A minibinder against a Bacteroidota FeS assembly SUF system protein

The surface that the binder covered on its target, an FeS assembly SUF system protein from Bacteroidota, consisted of loops and short helical stretches, with acidic side chains lying beside prolines and other nonpolar residues. All structures and binding effects described here were inferred by computation, and none was observed experimentally.

Target sequence: METDEDALAEVVIDKIKLVYDPEIPLNVYDLGLIYRVDINNYDVAITMTLTNPACPSGSEIAGAVKRVIEDIPGVRSTTVRVTFDPPYSPEMMSDAARLELGLL

Starting binder, 77 residues: SFDISGYSPSQQKLFRQLARWTRAFARKAKAEGLSEKERIEKFEYNLRIMRRLFAMLPPEGIEELMREIFREEGVLN

Backbone model:
Amino acid sequence: METDEDALAEVVIDKIKLVYDPEIPLNVYDLGLIYRVDINNYDVAITMTLTNPACPSGSEIAGAVKRVIEDIPGVRSTTVRVTFDPPYSPEMMSDAARLELGLL
Amino acid sequence: SFDISGYSPSQQKLFRQLARWTRAFARKAKAEGLSEKERIEKFEYNLRIMRRLFAMLPPEGIEELMREIFREEGVLN
């Protein structure tokens, strides 16, 4: 049996996969932008990055991540922190993302 | 040919990864039987994506390496 936190984490990840990069045809989770998903008593904290610090869509992407999680029934709070430590690396892309781009 | 030896070790690793991925794109484009106009458009599309993915690299270096590889694979010129 999954714990309540494990079940919520799966739903959170599924929701994050609905958020796409505005220029790359990949969702932000498979792109490797999500560093941590922390869940404590239905408080969700996301640590994520962007492909570069000067990304003009950065606040919009982070906002979209926050909004899709807030829509999950039972979530009390959602925080999204953007960091560049470590900086993004294309190696962070999932195998699914690499396949979609034709790299596998 | 494009020389990466003057970049930092972390940048050199990224340029080598860019080269591997660009060669895969070029070989896929070659196999598609594209017109010259379509090959140029494909290169420009892939360049835009690679510049976004490898944004920590100088964009001029990304373009130079990708053009070299697309030429080597017979997709440009």

The binder faced the target with its first two helices and the loop following the second. Each candidate carried one or more replacements and was compared with the parent sequence, meaning the best design up to that point.

Judged against the parent sequence, W21V conferred greatly diminished predicted binding. The tryptophan, in the binder's first helix, had lain against target P90, M93 and L103. With valine the candidate could not be placed reliably on the target, probably because so short a side chain could not span these nonpolar residues.

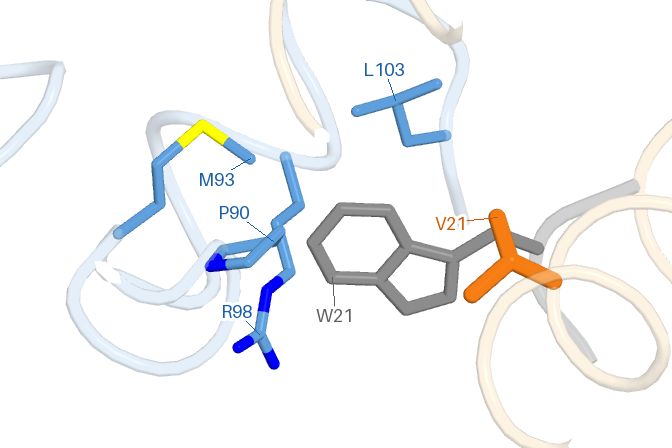
W21V beside target P90, M93, R98 and L103, with the old side chain gray, the new one orange and target residues blue. Throughout, dashed lines are the polar contacts of just the one model drawn; some don't hold up in repeat predictions, and the text doesn't count them.

Predicted affinity following A55P decreased. The binder's loop alanine had rested against target N52, and the proline candidate had no dependable bound arrangement. Proline restricts the backbone and removes its amide hydrogen, which may have distorted the loop.

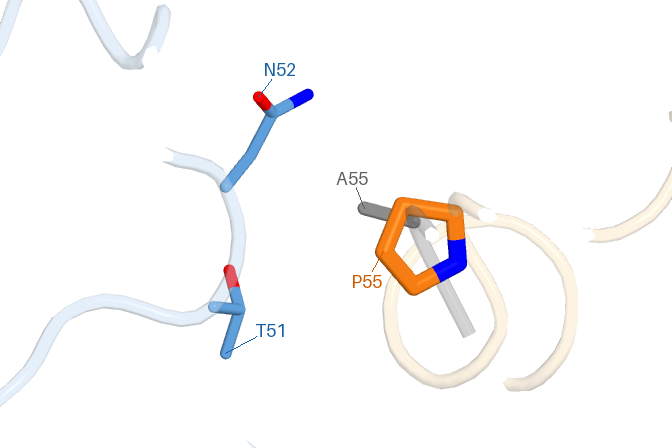
A55P with target T51 and N52.

Together, F25T, L53I and F54L severely compromised predicted affinity. Binder F25, in the first helix, had touched target L103; L53, in the second, had met I24 and M93; and F54, in the loop, had covered P90. No credible complex emerged. Shrinking or reshaping these side chains plausibly spoiled the nonpolar fit, although their shares could not be separated.

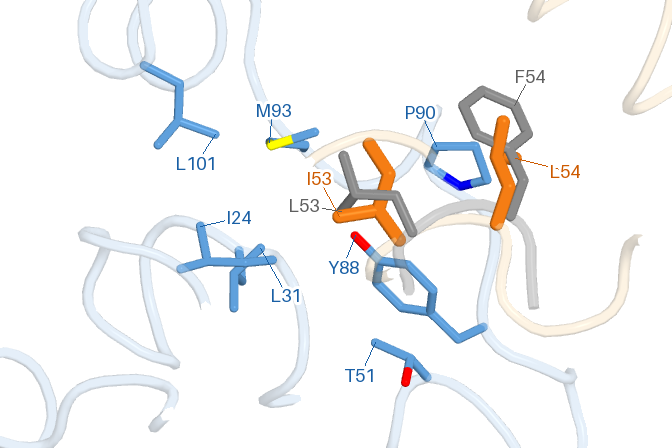
L53I and F54L among target I24, P90, M93 and neighboring residues.

The binder bearing W21Q, F54W and A55N was predicted to stick far worse than the parent sequence. The original residues had engaged target P90, M93, L103 and N52, and the candidate's placement was uncertain. Putting an amide against nonpolar side chains or adding bulk to the loop could each have contributed.

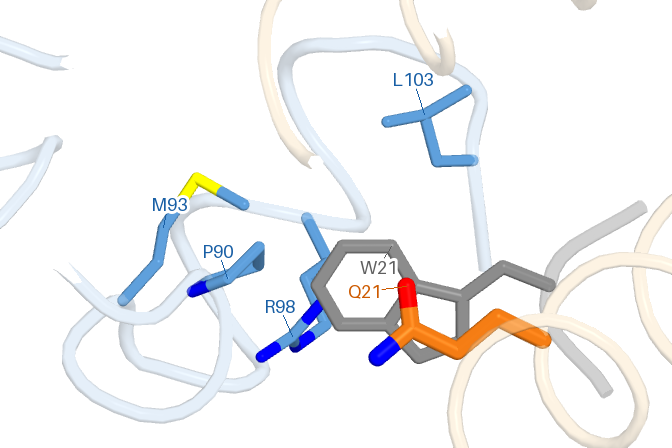
W21Q with target P90, M93, R98 and L103.

Predicted binding placed A55K far below the parent sequence, and no trustworthy complex was obtained. As both lysine and proline fared worse than alanine, the site against target N52 appeared to suit a small residue with an ordinary backbone. The starting design remained the parent sequence.

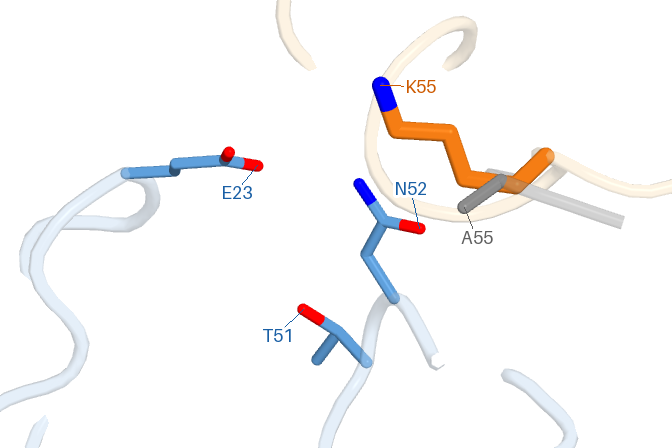
A55K near target E23, T51 and N52.

What R52Y did was boost predicted binding. The arginine, in the binder's second helix, had lain along target D21, E23 and I24, forming a salt bridge with D21 and a backbone hydrogen bond with T51. Tyrosine gave up these polar links but hydrogen-bonded to D21, kept the packing and extended it to T51. A rigid ring with a polar tip seemingly suited this partly acidic, partly nonpolar site better than a flexible charged chain. R52Y was carried forward.

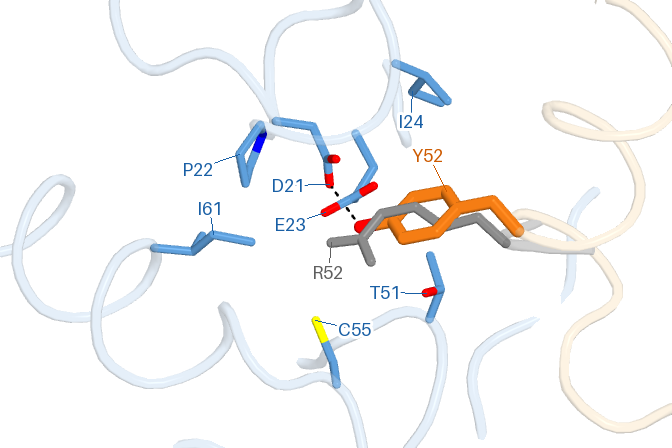
R52Y amid target D21, E23, I24, T51 and their neighbors.

Relative to this new parent sequence, Q17Y conferred diminished predicted binding. Like the glutamine in the binder's first helix, tyrosine contacted target E91, and it added a hydrogen bond to R98. Binder K13 also gained a salt bridge with E91, while binder I49 lost contact with target L101. These changes did not clearly explain the decline, and Q17 was retained.

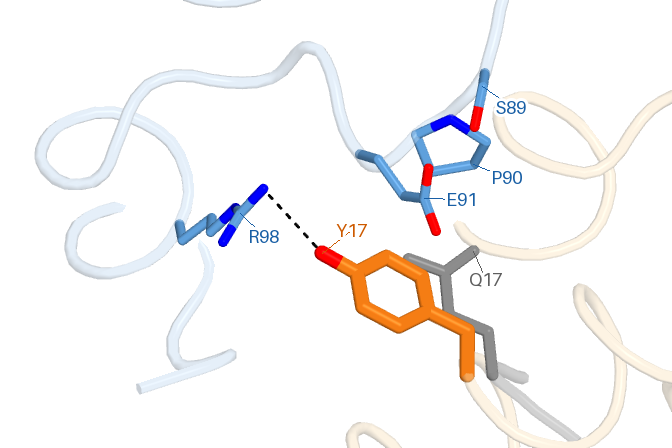
Q17Y with target S89, P90, E91 and R98.

Computed affinity following L14F, K28P and Y52A decreased sharply, and the binding geometry was unresolved. In the first helix, binder L14 had only grazed target S89 and P90, and K28 had grazed G102. Alanine removed the ring and hydroxyl that had engaged the target around D21, while proline could have disrupted the helix, so no single cause could be assigned.

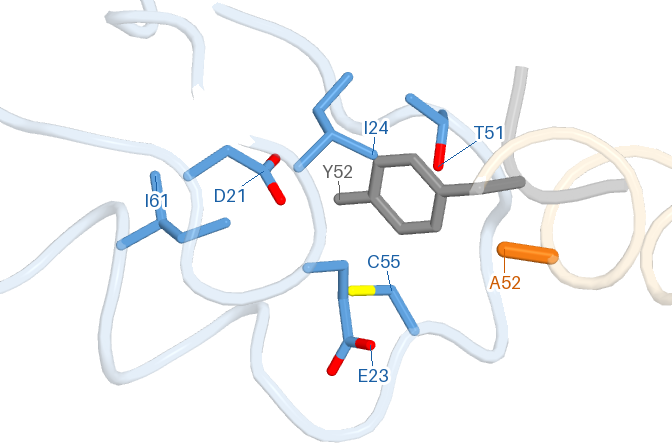
Y52A, with the variant superimposed on the earlier design's pose, near target D21, E23, I24 and T51.

The Y52F replacement strongly compromised predicted affinity. Phenylalanine kept the contacts with target D21, E23, I24 and T51 and added L31, while binder L53 gained P90. The hydrogen bond to D21 disappeared, however, as did one from binder R48 to the backbone of target E23. Since the residues differ only by a hydroxyl, that group appeared to matter more than the added packing, perhaps by satisfying the carboxylate beside the ring.

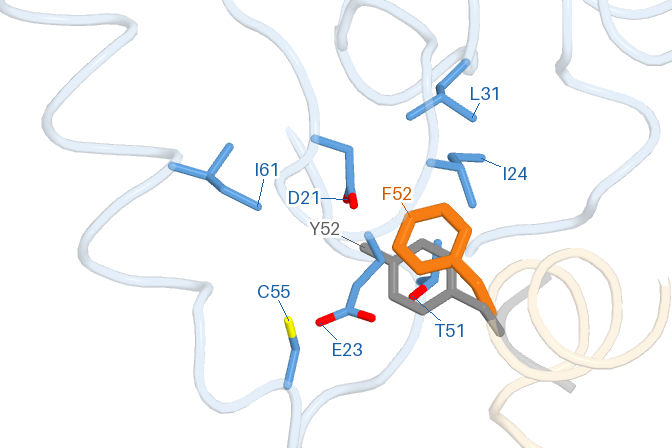
Y52F with target D21, E23, I24, L31 and T51.

The binder bearing L53F was expected to stick much worse than the parent sequence. Leucine had fitted against target M93, whereas phenylalanine yielded no convincing complex. The ring may have been too large or too rigid for the space, despite being similarly nonpolar.

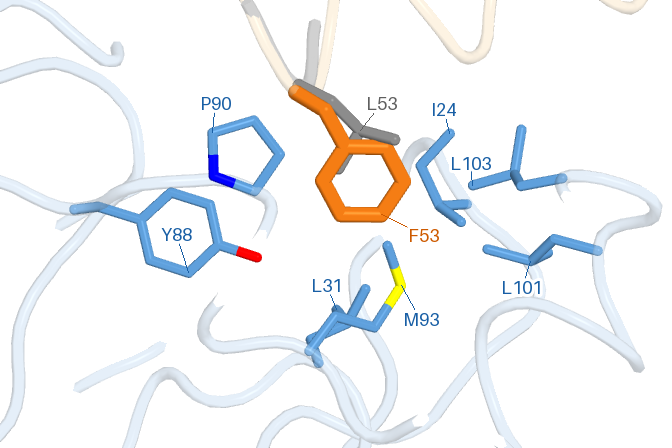
L53F among target I24, P90, M93, L101 and L103.

Modelling of R20L, Y52Q and F54V placed the candidate far below the parent sequence, with its position on the target in doubt. Binder R20, in the first helix, had made no persistent contact. The other replacements removed rings from target D21 and P90, making them likelier causes, though neither was isolated.

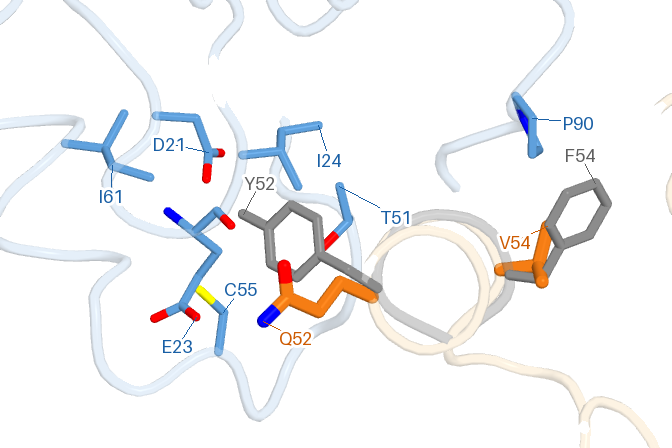
Y52Q and F54V, with the variant superimposed on the earlier design's pose, near target D21, I24, T51 and P90.

What Y45N, Y52R and L53A did was greatly reduce predicted binding, leaving no reliable complex. Binder Y45, in the second helix, had only brushed target P25. Restoring arginine undid the earlier gain, but arginine had supported a bound model in the starting design, so trimming the leucine against target M93, or losing Y45, probably added to the damage.

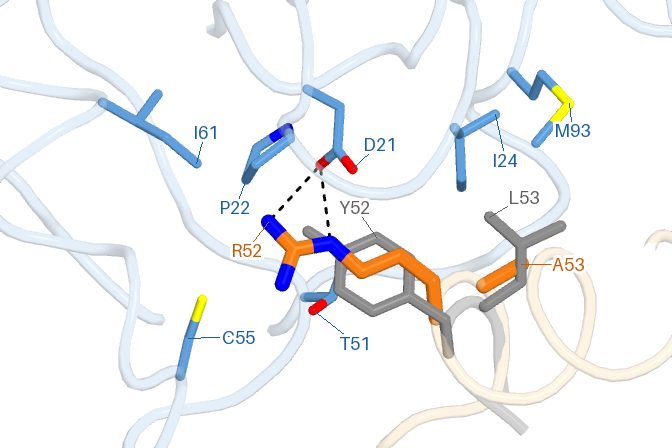
Y52R and L53A with target D21, I24, T51 and M93.

Against the parent sequence, F25H, Y52I and L53F conferred much weaker predicted binding and no settled arrangement. Histidine brought polarity toward target L103, and isoleucine could not hydrogen-bond to D21. L53F had been very costly alone, so this result said little about the other two.

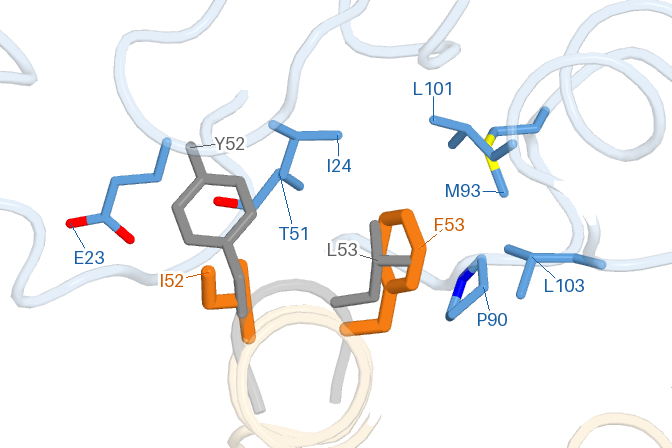
L53F and Y52I with target E23, I24, T51, M93 and L103.

Predicted affinity following A24V increased. The alanine, in the binder's first helix, had made no lasting contact, whereas valine reached target L103. The added nonpolar contact apparently outweighed the loss of that between binder I49 and target L101. A24V joined R52Y in the parent sequence.

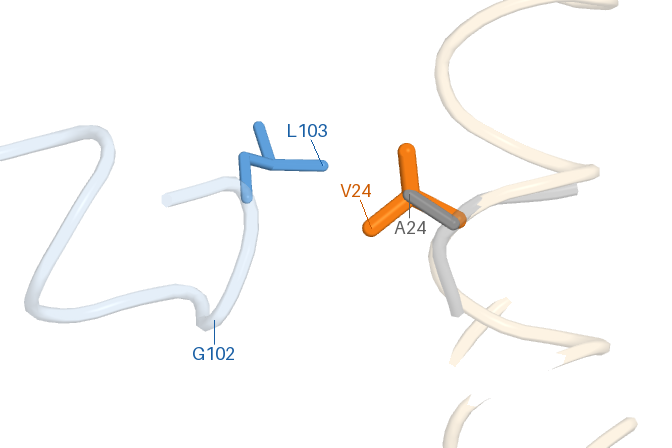
A24V beside target G102 and L103.

Together, W21Y, F25I and M56R boosted predicted affinity. Binder Y21 kept the tryptophan's contacts with target M93 and L103, relinquished P90, and both leaned on and hydrogen-bonded to R98. Binder I25 still met L103. In the loop, M56 had only skimmed target T51, whereas R56 lay against P87 and hydrogen-bonded to the backbone of Y88. Elsewhere, binder V24, I49 and M50 picked up target L104, L101 and L103, respectively. New polar links and broader packing could both have helped, and all three replacements were carried forward without individual credit.

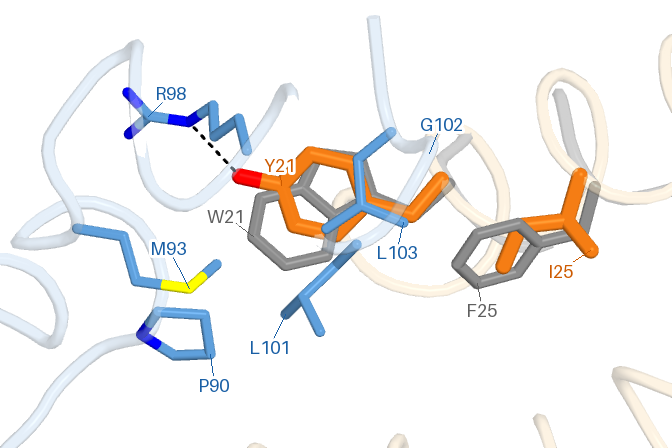
W21Y and F25I with target P90, M93, R98, L101 and L103.

The binder bearing Y21T, Y45F and L53R was predicted to stick far worse than this parent sequence and could not be positioned with confidence. Threonine removed the ring that had spanned target M93, R98 and L103, and arginine brought a charge to the nonpolar site at M93. Either seemed a likelier cause than the change at binder Y45, which lay only lightly on target P25.

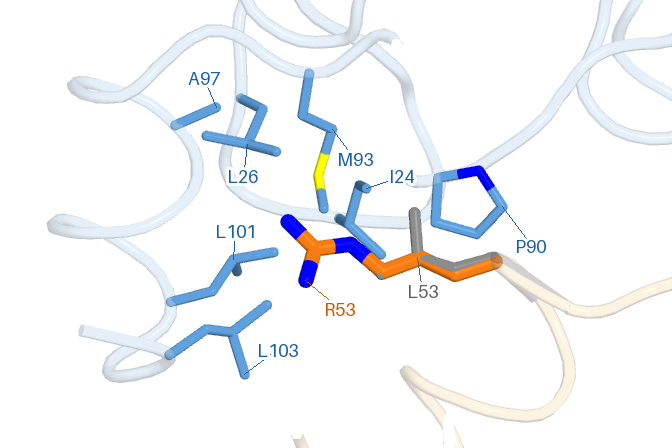
L53R, with the variant superimposed on the earlier design's pose, among target I24, M93, L101 and L103.

Computation placed Y52S far below the parent sequence, without a dependable complex. The tyrosine had packed along target D21, E23, I24 and T51, with a hydrogen bond to D21 and, in this parent, a backbone hydrogen bond with T51. Serine retained a hydroxyl but presumably lacked the reach and surface to use it. Taken with Y52F, this suggested that neither ring nor hydroxyl sufficed alone.

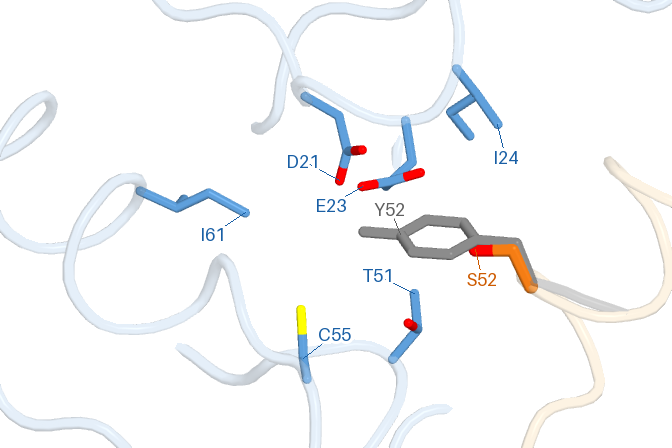
Y52S, with the variant superimposed on the earlier design's pose, near target D21, E23, I24 and T51.

The best design overall combined W21Y, A24V, F25I, R52Y and M56R. It was predicted to bind far better than the starting design, with a confidently modelled interface.

Final binder: SFDISGYSPSQQKLFRQLARYTRVIARKAKAEGLSEKERIEKFEYNLRIMRYLFARLPPEGIEELMREIFREEGVLN

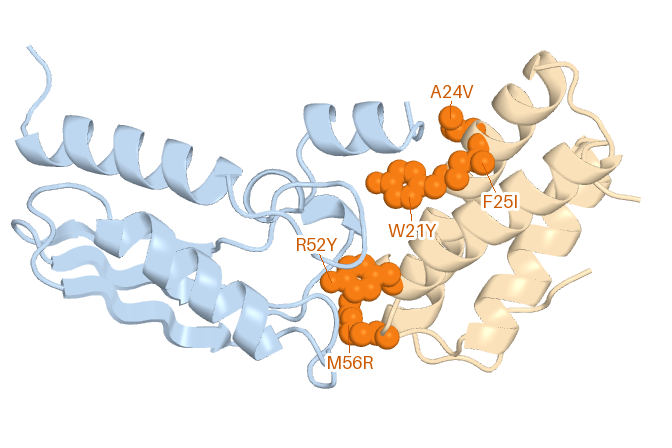
The whole final complex, with the target pale blue, the binder pale orange and side chains that differ from the start as orange spheres.

The predictions favored a binder that covered the target's nonpolar side chains while supplying polar partners at their margins. Binder position 52 needed both length and a polar tip for target D21, with tyrosine preferred to arginine, and phenylalanine and serine strongly disfavored. Position 21 favored a large aromatic residue across target M93 and L103. Nonpolar V24, I25 and M50 of the binder gathered around L103, while I49 met target I24 and L101. Leucine at 53 and alanine at 55 were best left in place, as was phenylalanine at 54, although it was only varied in combination. Around the edge, binder K28, R48 and R56 hydrogen-bonded to the target backbone at G102 and L104, at E23, and at Y88, respectively.

The predictions argued against a small residue at binder position 21, phenylalanine at 53, proline or lysine at 55, and tyrosine at 17. They also cautioned against choosing replacements for added contacts alone, especially at the expense of the hydrogen bond to target D21.